# Designing a minibinder for an AsnC family transcriptional regulator

The target is an AsnC family transcriptional regulator from Kiloniellaceae.

Target sequence: MDDIDKRIINALQRDGRLSYRALAAIVGLSTPAVSERVRRLEDLGIIQGYTVQIDRRKLGWSLTAFVRLICPQDHYQAVYRLARDQREILECHHVTGEDCFVIKLMARDVAHLEQVIERFHGIGRSISSLVLSTAQEDKPVSPV

Starting binder: KRSRIIIILLQAQDQMRRLAKRLRHLRRRLRRVRRGRGKGGGRRRREEEESLKYIIEVFEEMATTLTETIASATAILLE

All structures and binding outcomes here are computed, and none has been measured.

## E50I and I55Q

Both changes fall in the binder's second helix, where E50 grazes target H121 and I55 rests against target E114 and E118. Against the target, the pair makes for a much worse predicted binder than the starting design, which remains the reference. The model cannot place the variant reliably. Polar glutamine may pack less well than isoleucine, but the two effects cannot be separated.

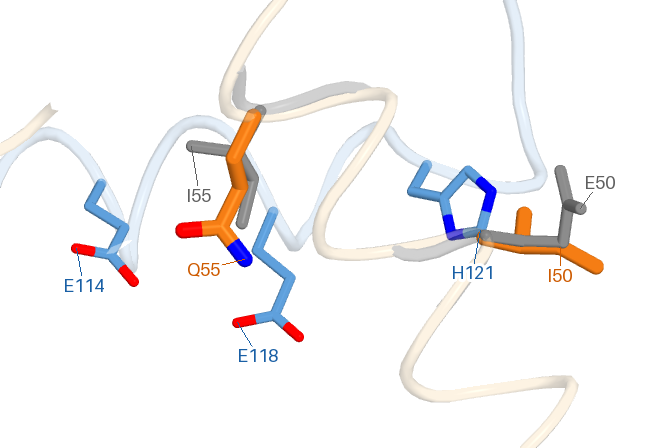
I55Q and E50I, overlaid on the reference pose near target E114, E118 and H121, with old side chains gray, new ones orange and target residues blue. These views use one predicted model apiece and draw its polar contacts as dashes; some don't hold up in repeat predictions, and the text doesn't count them.

## L19V and Y54E

L19, in the binder's first helix, brushes target V110. Y54, in the second, packs against target I117, F120 and H121 and hydrogen-bonds to S126 and the G124 backbone. On this prediction, the changes would make binding far weaker, and no dependable pose emerges. Glutamate probably suits this site poorly, putting a charge where an aromatic ring lay.

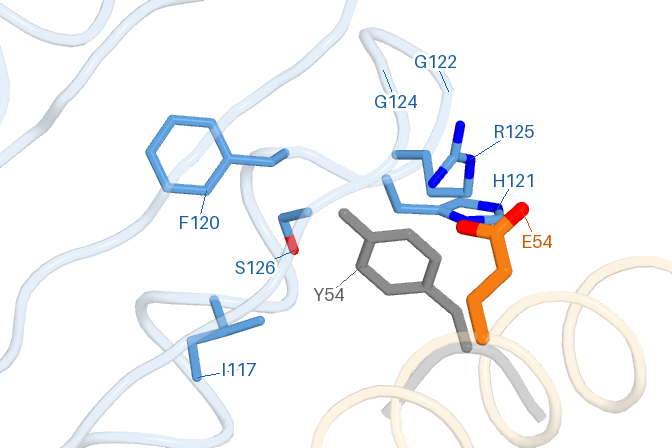
Y54E beside target I117, F120, H121, G124 and S126.

## R18Y, R22K and E50D

Binder R18 and E50 lightly touch target V110 and H121, respectively. R22 lies against target V110 and A111 and forms a salt bridge with E114. Predicted binding deteriorates versus the reference. Y18 packs against V110 and K22 keeps the salt bridge, but the A111 contact goes, as does binder L26's contact with E114. Keeping the charge may not compensate for lost packing.

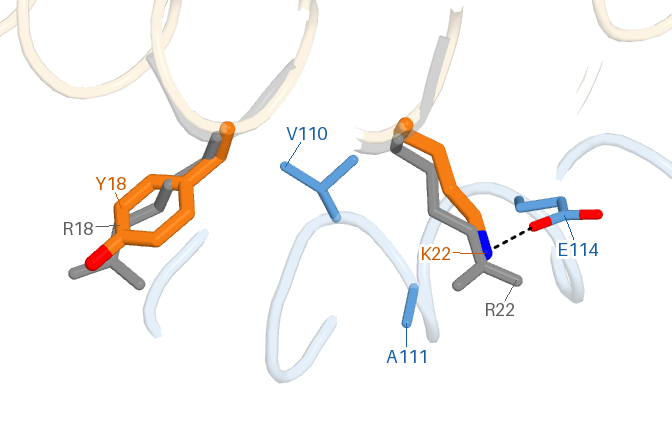
R22K and R18Y near target V110, A111 and E114.

## R22H and S51R

Binder R22 covers target V110 and A111 and pairs with E114, while S51, in the second helix, hydrogen-bonds to target E118. This variant is predicted to bind more tightly and becomes the reference.

H22 keeps the V110 and A111 contacts and both packs against and hydrogen-bonds to E114. R51 makes a salt bridge with E118 and lies along E118 and H121. Each side chain now combines packing with a polar interaction at a target glutamate, a plausible source of the gain, though neither is tested alone.

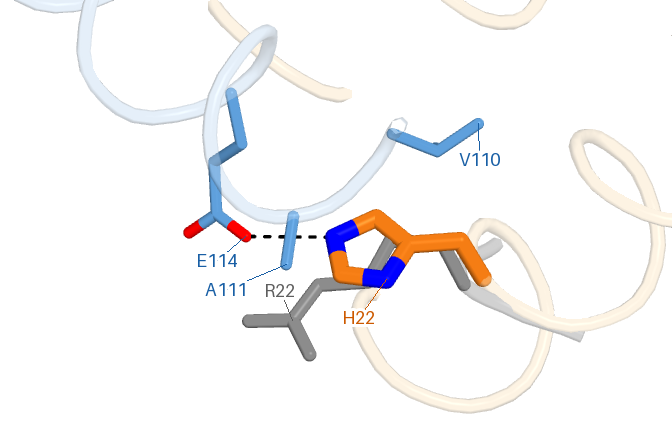
R22H beside target V110, A111 and E114.

## R51V and F59L

Binder R51 pairs with target E118. F59, in the second helix, spans V110, L113, E114 and I117 on a target helix. The changes make for a much worse binder in the model. V51 still packs against E118 and H121 but cannot form a salt bridge, and L59 only skims I117. Leucine is hydrophobic, yet seems too small to replace the ring.

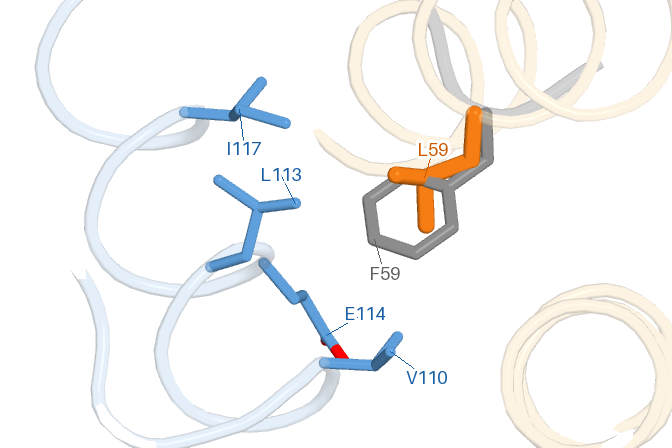
F59L beside target V110, L113, E114 and I117.

## R18M, R51K and V58L

Binder R18 grazes target V110, R51 pairs with target E118, and V58 sits against target I117. The prediction is that these changes would weaken binding. K51 keeps the salt bridge and L58 also reaches target S126, but binder Y54 loses its bond to the G124 backbone. The larger leucine might nudge Y54, one helical turn away, though the contacts do not settle the cause.

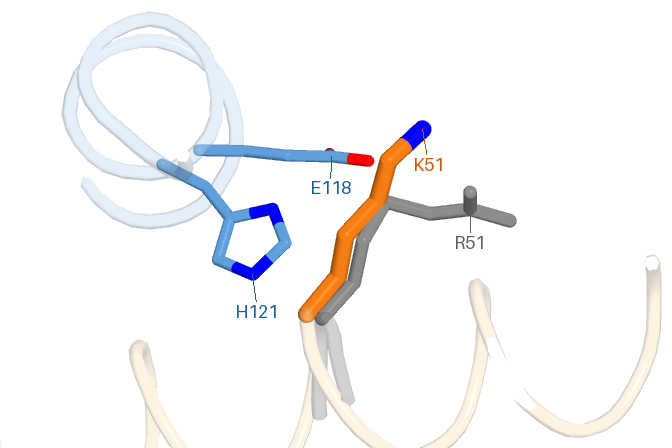
R51K beside target E118 and H121.

## Q15T, H22R and F59L

Binder Q15 lies against L130 on a target strand, while H22 and F59 both contact target V110 and E114. Modelled binding deteriorates. T15 keeps its contact, but R22 offers only a salt bridge to E114, and L59 hardly reaches the target helix. Binder R29 also loses a salt bridge with E114, and Y54 its backbone bond. Thinner packing along that helix probably contributes.

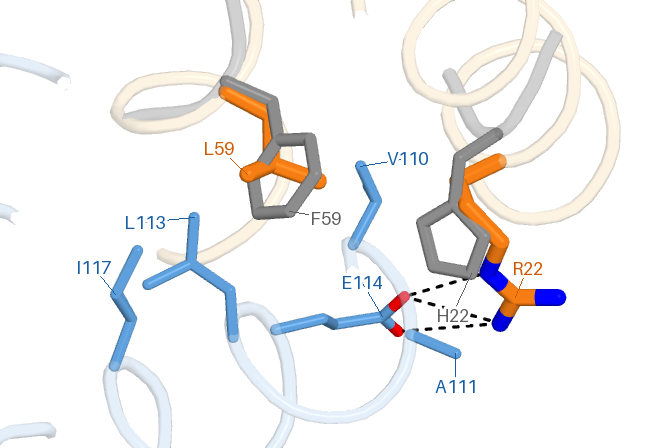
H22R and F59L near target V110, A111, L113, E114 and I117.

## H22R, L26N and Y54F

Binder H22 and L26 both lean on target E114, and Y54 hydrogen-bonds to target G124 and S126. The variant is expected to bind less tightly than the reference. R22 and N26 make polar contacts with E114. F54 preserves the ring packing but, lacking a hydroxyl, loses both hydrogen bonds. Binder F59 also slips from target L113 and I117, so either loss could matter.

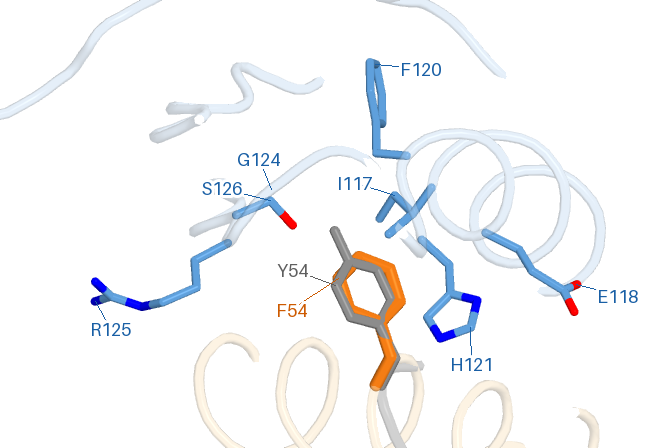
Y54F near target I117, F120, H121, G124 and S126.

## R4S, Q11K and F59L

Early in the first helix, binder R4 and Q11 brush target A135 and L132, while F59 lies across the target helix. Together the changes make for a far worse predicted binder. S4 has no steady contact, K11 remains marginal, and L59 again only skims target I117. Since the other two positions touched so little, the missing ring is the likeliest cause.

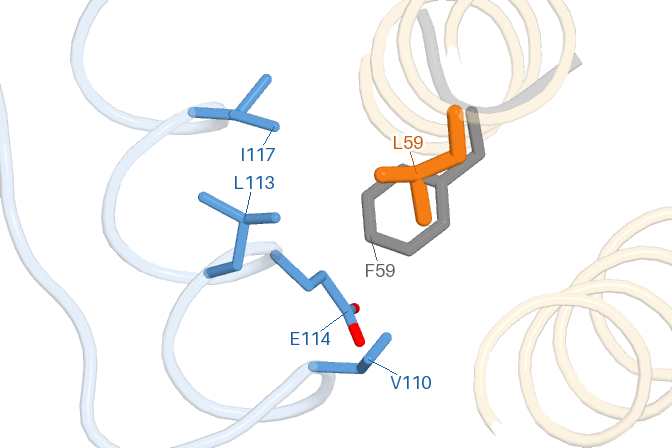
F59L near target V110, L113, E114 and I117.

## Y54N, V58M and F59V

These binder residues line the second helix around target I117, with Y54 also reaching G124 and S126. On this prediction, changing them would make binding far weaker. The model finds no convincing placement. Removing both aromatic rings probably strips away too much of the packing surface.

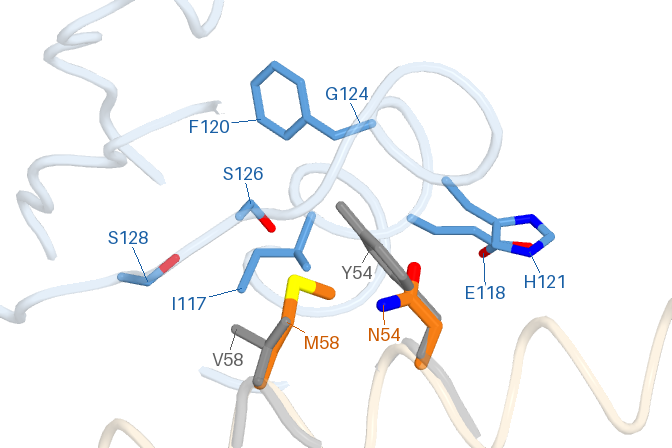
Y54N and V58M, overlaid on the reference pose near target I117, F120, H121, S126 and S128.

## R18N, Y54S and L66Q

Binder R18 grazes target V110, L66 grazes target L130 and L132, and Y54 supplies ring packing and hydrogen bonds. Predicted binding deteriorates sharply, and the pose is uncertain. Serine has a hydroxyl, but is probably too short to put it where tyrosine does. Glutamine may also be unwelcome beside the target leucines.

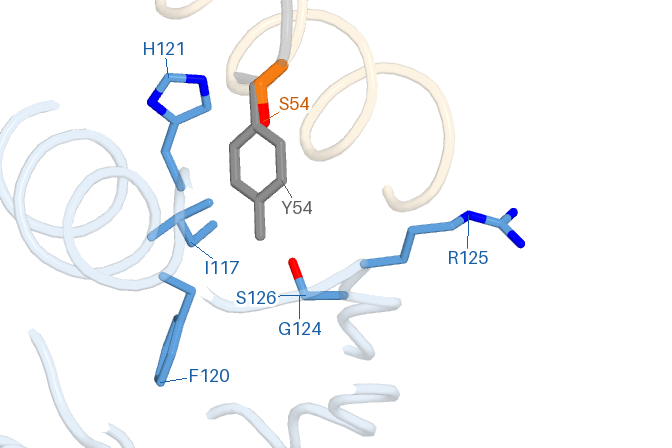
Y54S, overlaid on the reference pose near target I117, F120, H121, G124 and S126.

## E50Y and R51D

Binder E50 barely reaches target H121, while R51 packs against it and pairs with target E118. The variant is predicted to bind much less tightly. Both new residues contact H121, D51 with a hydrogen bond, but D51 also puts a negative charge close to E118. Repulsion in place of attraction is a likely explanation, and binder H22 and L26 lose their packing against E114 as well.

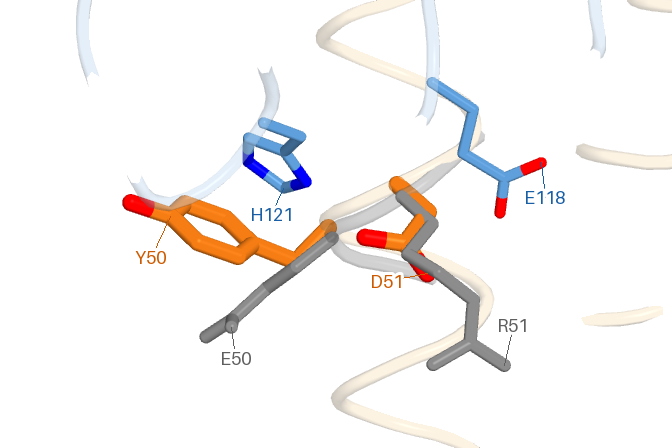
R51D and E50Y beside target E118 and H121.

## I8H, Y54F and E61I

Binder I8 and E61 lightly touch target L132 and I127, and Y54 bonds to target G124 and S126. The changes make for a much worse binder in the calculation. H8 and I61 stay peripheral, while F54 packs without hydrogen bonds. Binder F59 again leaves target L113 and I117, and M62 leaves L130. The hydroxyl may help seat the second helix.

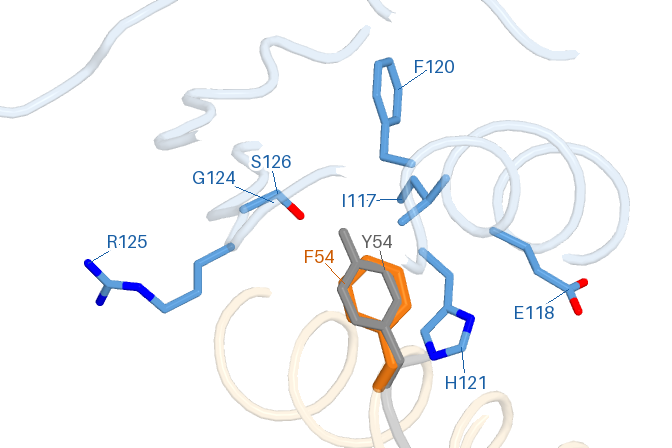
Y54F beside target I117, F120, H121, G124 and S126.

## I7Y, Q15L and M16L

In the binder's first helix, I7 and M16 have no steady target contact, and Q15 rests against target L130. The model suggests these changes would make binding stronger, and the variant becomes the reference.

Y7 reaches S133 in a target loop, L15 packs against L130, and L16 stays out of contact. Binder L19 now packs against target V110 and L130, although Y54 loses its I117 contact. A more hydrophobic surface around L130 plausibly helps, but no single change can take the credit.

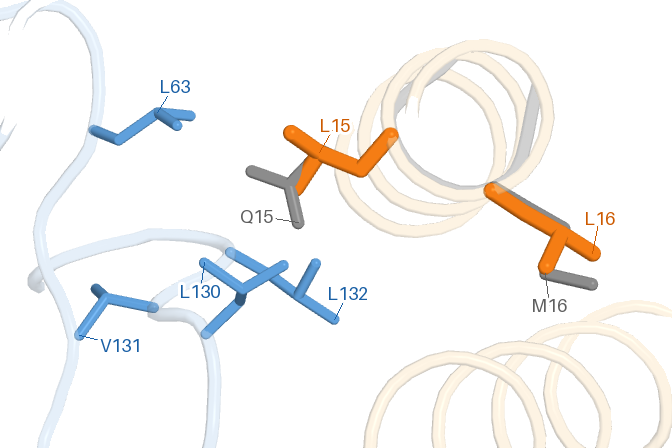
Q15L and M16L near target L63, L130, V131 and L132.

## I8K, Y54F and F59Y

Binder I8 brushes target L132 and S133, Y54 bonds to target G124 and S126, and F59 covers the target helix. Computed binding deteriorates versus the new reference. K8 packs against L132, and F54 lacks the tyrosine's hydrogen bonds. Y59 bonds to the V110 and E114 backbone but gives up packing against V110 and I117. A hydroxyl seems more useful at position 54 than at 59.

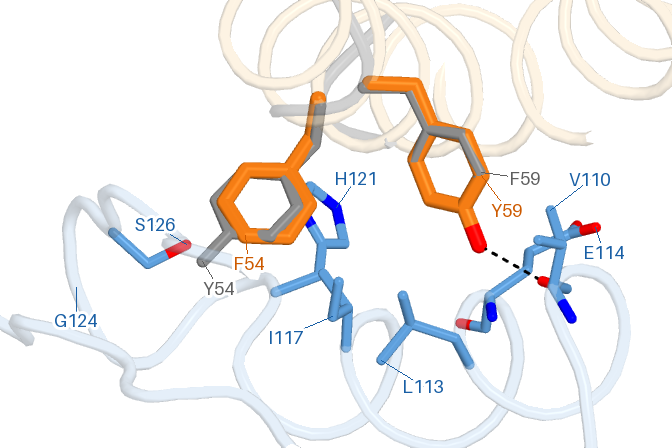
Y54F and F59Y near target V110, L113, E114, I117, H121, G124 and S126.

## L15E, F59L and L66I

Binder L15 packs against target L130, L66 grazes L130 and L132, and F59 spans target V110 to I117. This variant is expected to bind far less tightly. E15 sets a charge against hydrophobic L130, L59 barely reaches I117, and binder Y7 and L19 lose their packing. Both hydrophobic patches probably suffer.

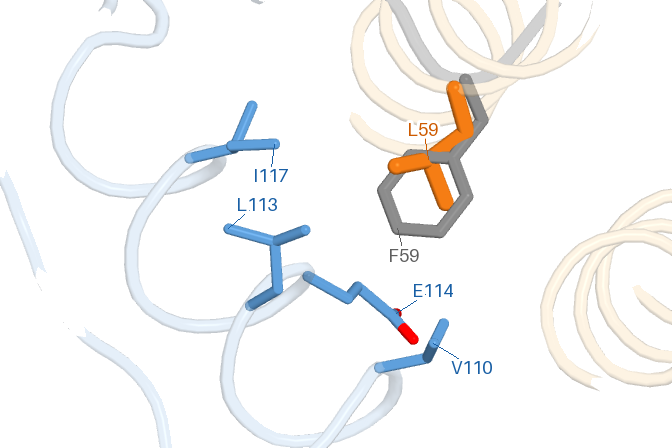
F59L with target V110, L113, E114 and I117.

## R18E, E50D and R51Q

Binder R18 lightly touches target S62, L63 and V110, E50 brushes target H121, and R51 pairs with target E118. The changes make for a worse predicted binder. E18 and D50 remain marginal, while neutral Q51 keeps H121 but loses E118. The missing salt bridge may contribute, as may the lost contacts of binder Y7 with S133 and L19 with L130.

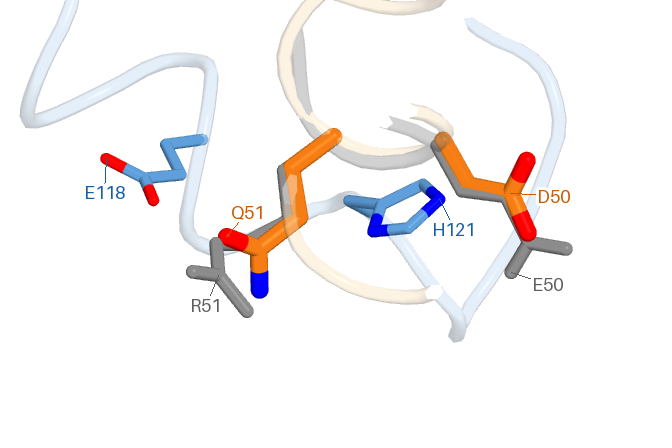
R51Q and E50D beside target E118 and H121.

## R29W and L66M

Binder R29, in the first helix, forms a salt bridge with target E114, and L66 grazes target L130 and L132. On this prediction, the changes would make binding far weaker, with no reliable pose. Tryptophan is bulky and cannot supply the charge, but the contacts do not explain so large a drop.

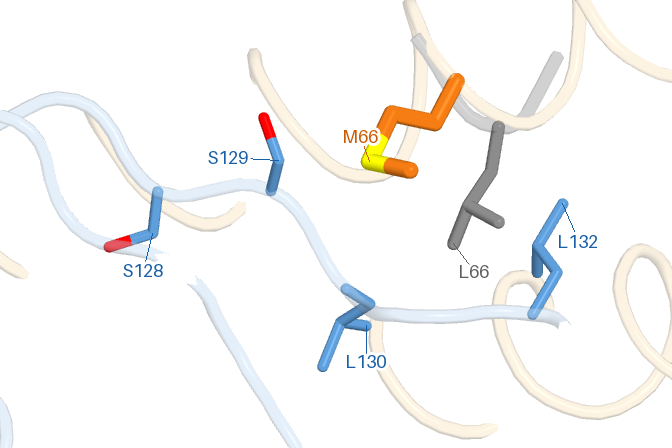
L66M, overlaid on the reference pose near target S128, L130 and L132.

## The final design

The best design carries R22H, S51R, I7Y, Q15L and M16L. It is predicted to bind far better than the start, with a confidently modelled interface.

Final binder: KRSRIIYILLQAQDLLRRLAKHLRHLRRRLRRVRRGRGKGGGRRRREEEERLKYIIEVFEEMATTLTETIASATAILLE

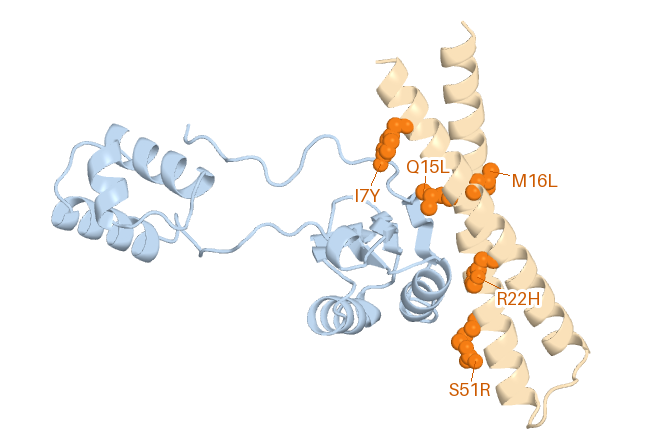
The whole final complex, with the target pale blue, the binder pale orange and side chains that differ from the start as orange spheres.

## What this target wants from a binder

Because the changes come in groups, preferences at single positions are inferences. The predictions favor two aromatic anchors on the binder's second helix. F59 covers target V110, L113, E114 and I117, with V58 alongside on I117. Y54 packs against target F120 and H121 and bonds to G124 and S126. Every variant replacing either anchor fares worse.

At the target's glutamates, the predictions favor polar partners backed by packing: binder H22, L26 and R29 around E114, and R51 and I55 at E118. Along target L130, L132 and S133, they favor nonpolar or aromatic side chains, here binder Y7, A12, L15, L19 and M62.

They argue against shrinking either anchor, removing the hydroxyl at position 54, and placing a negative charge beside target E118 or L130.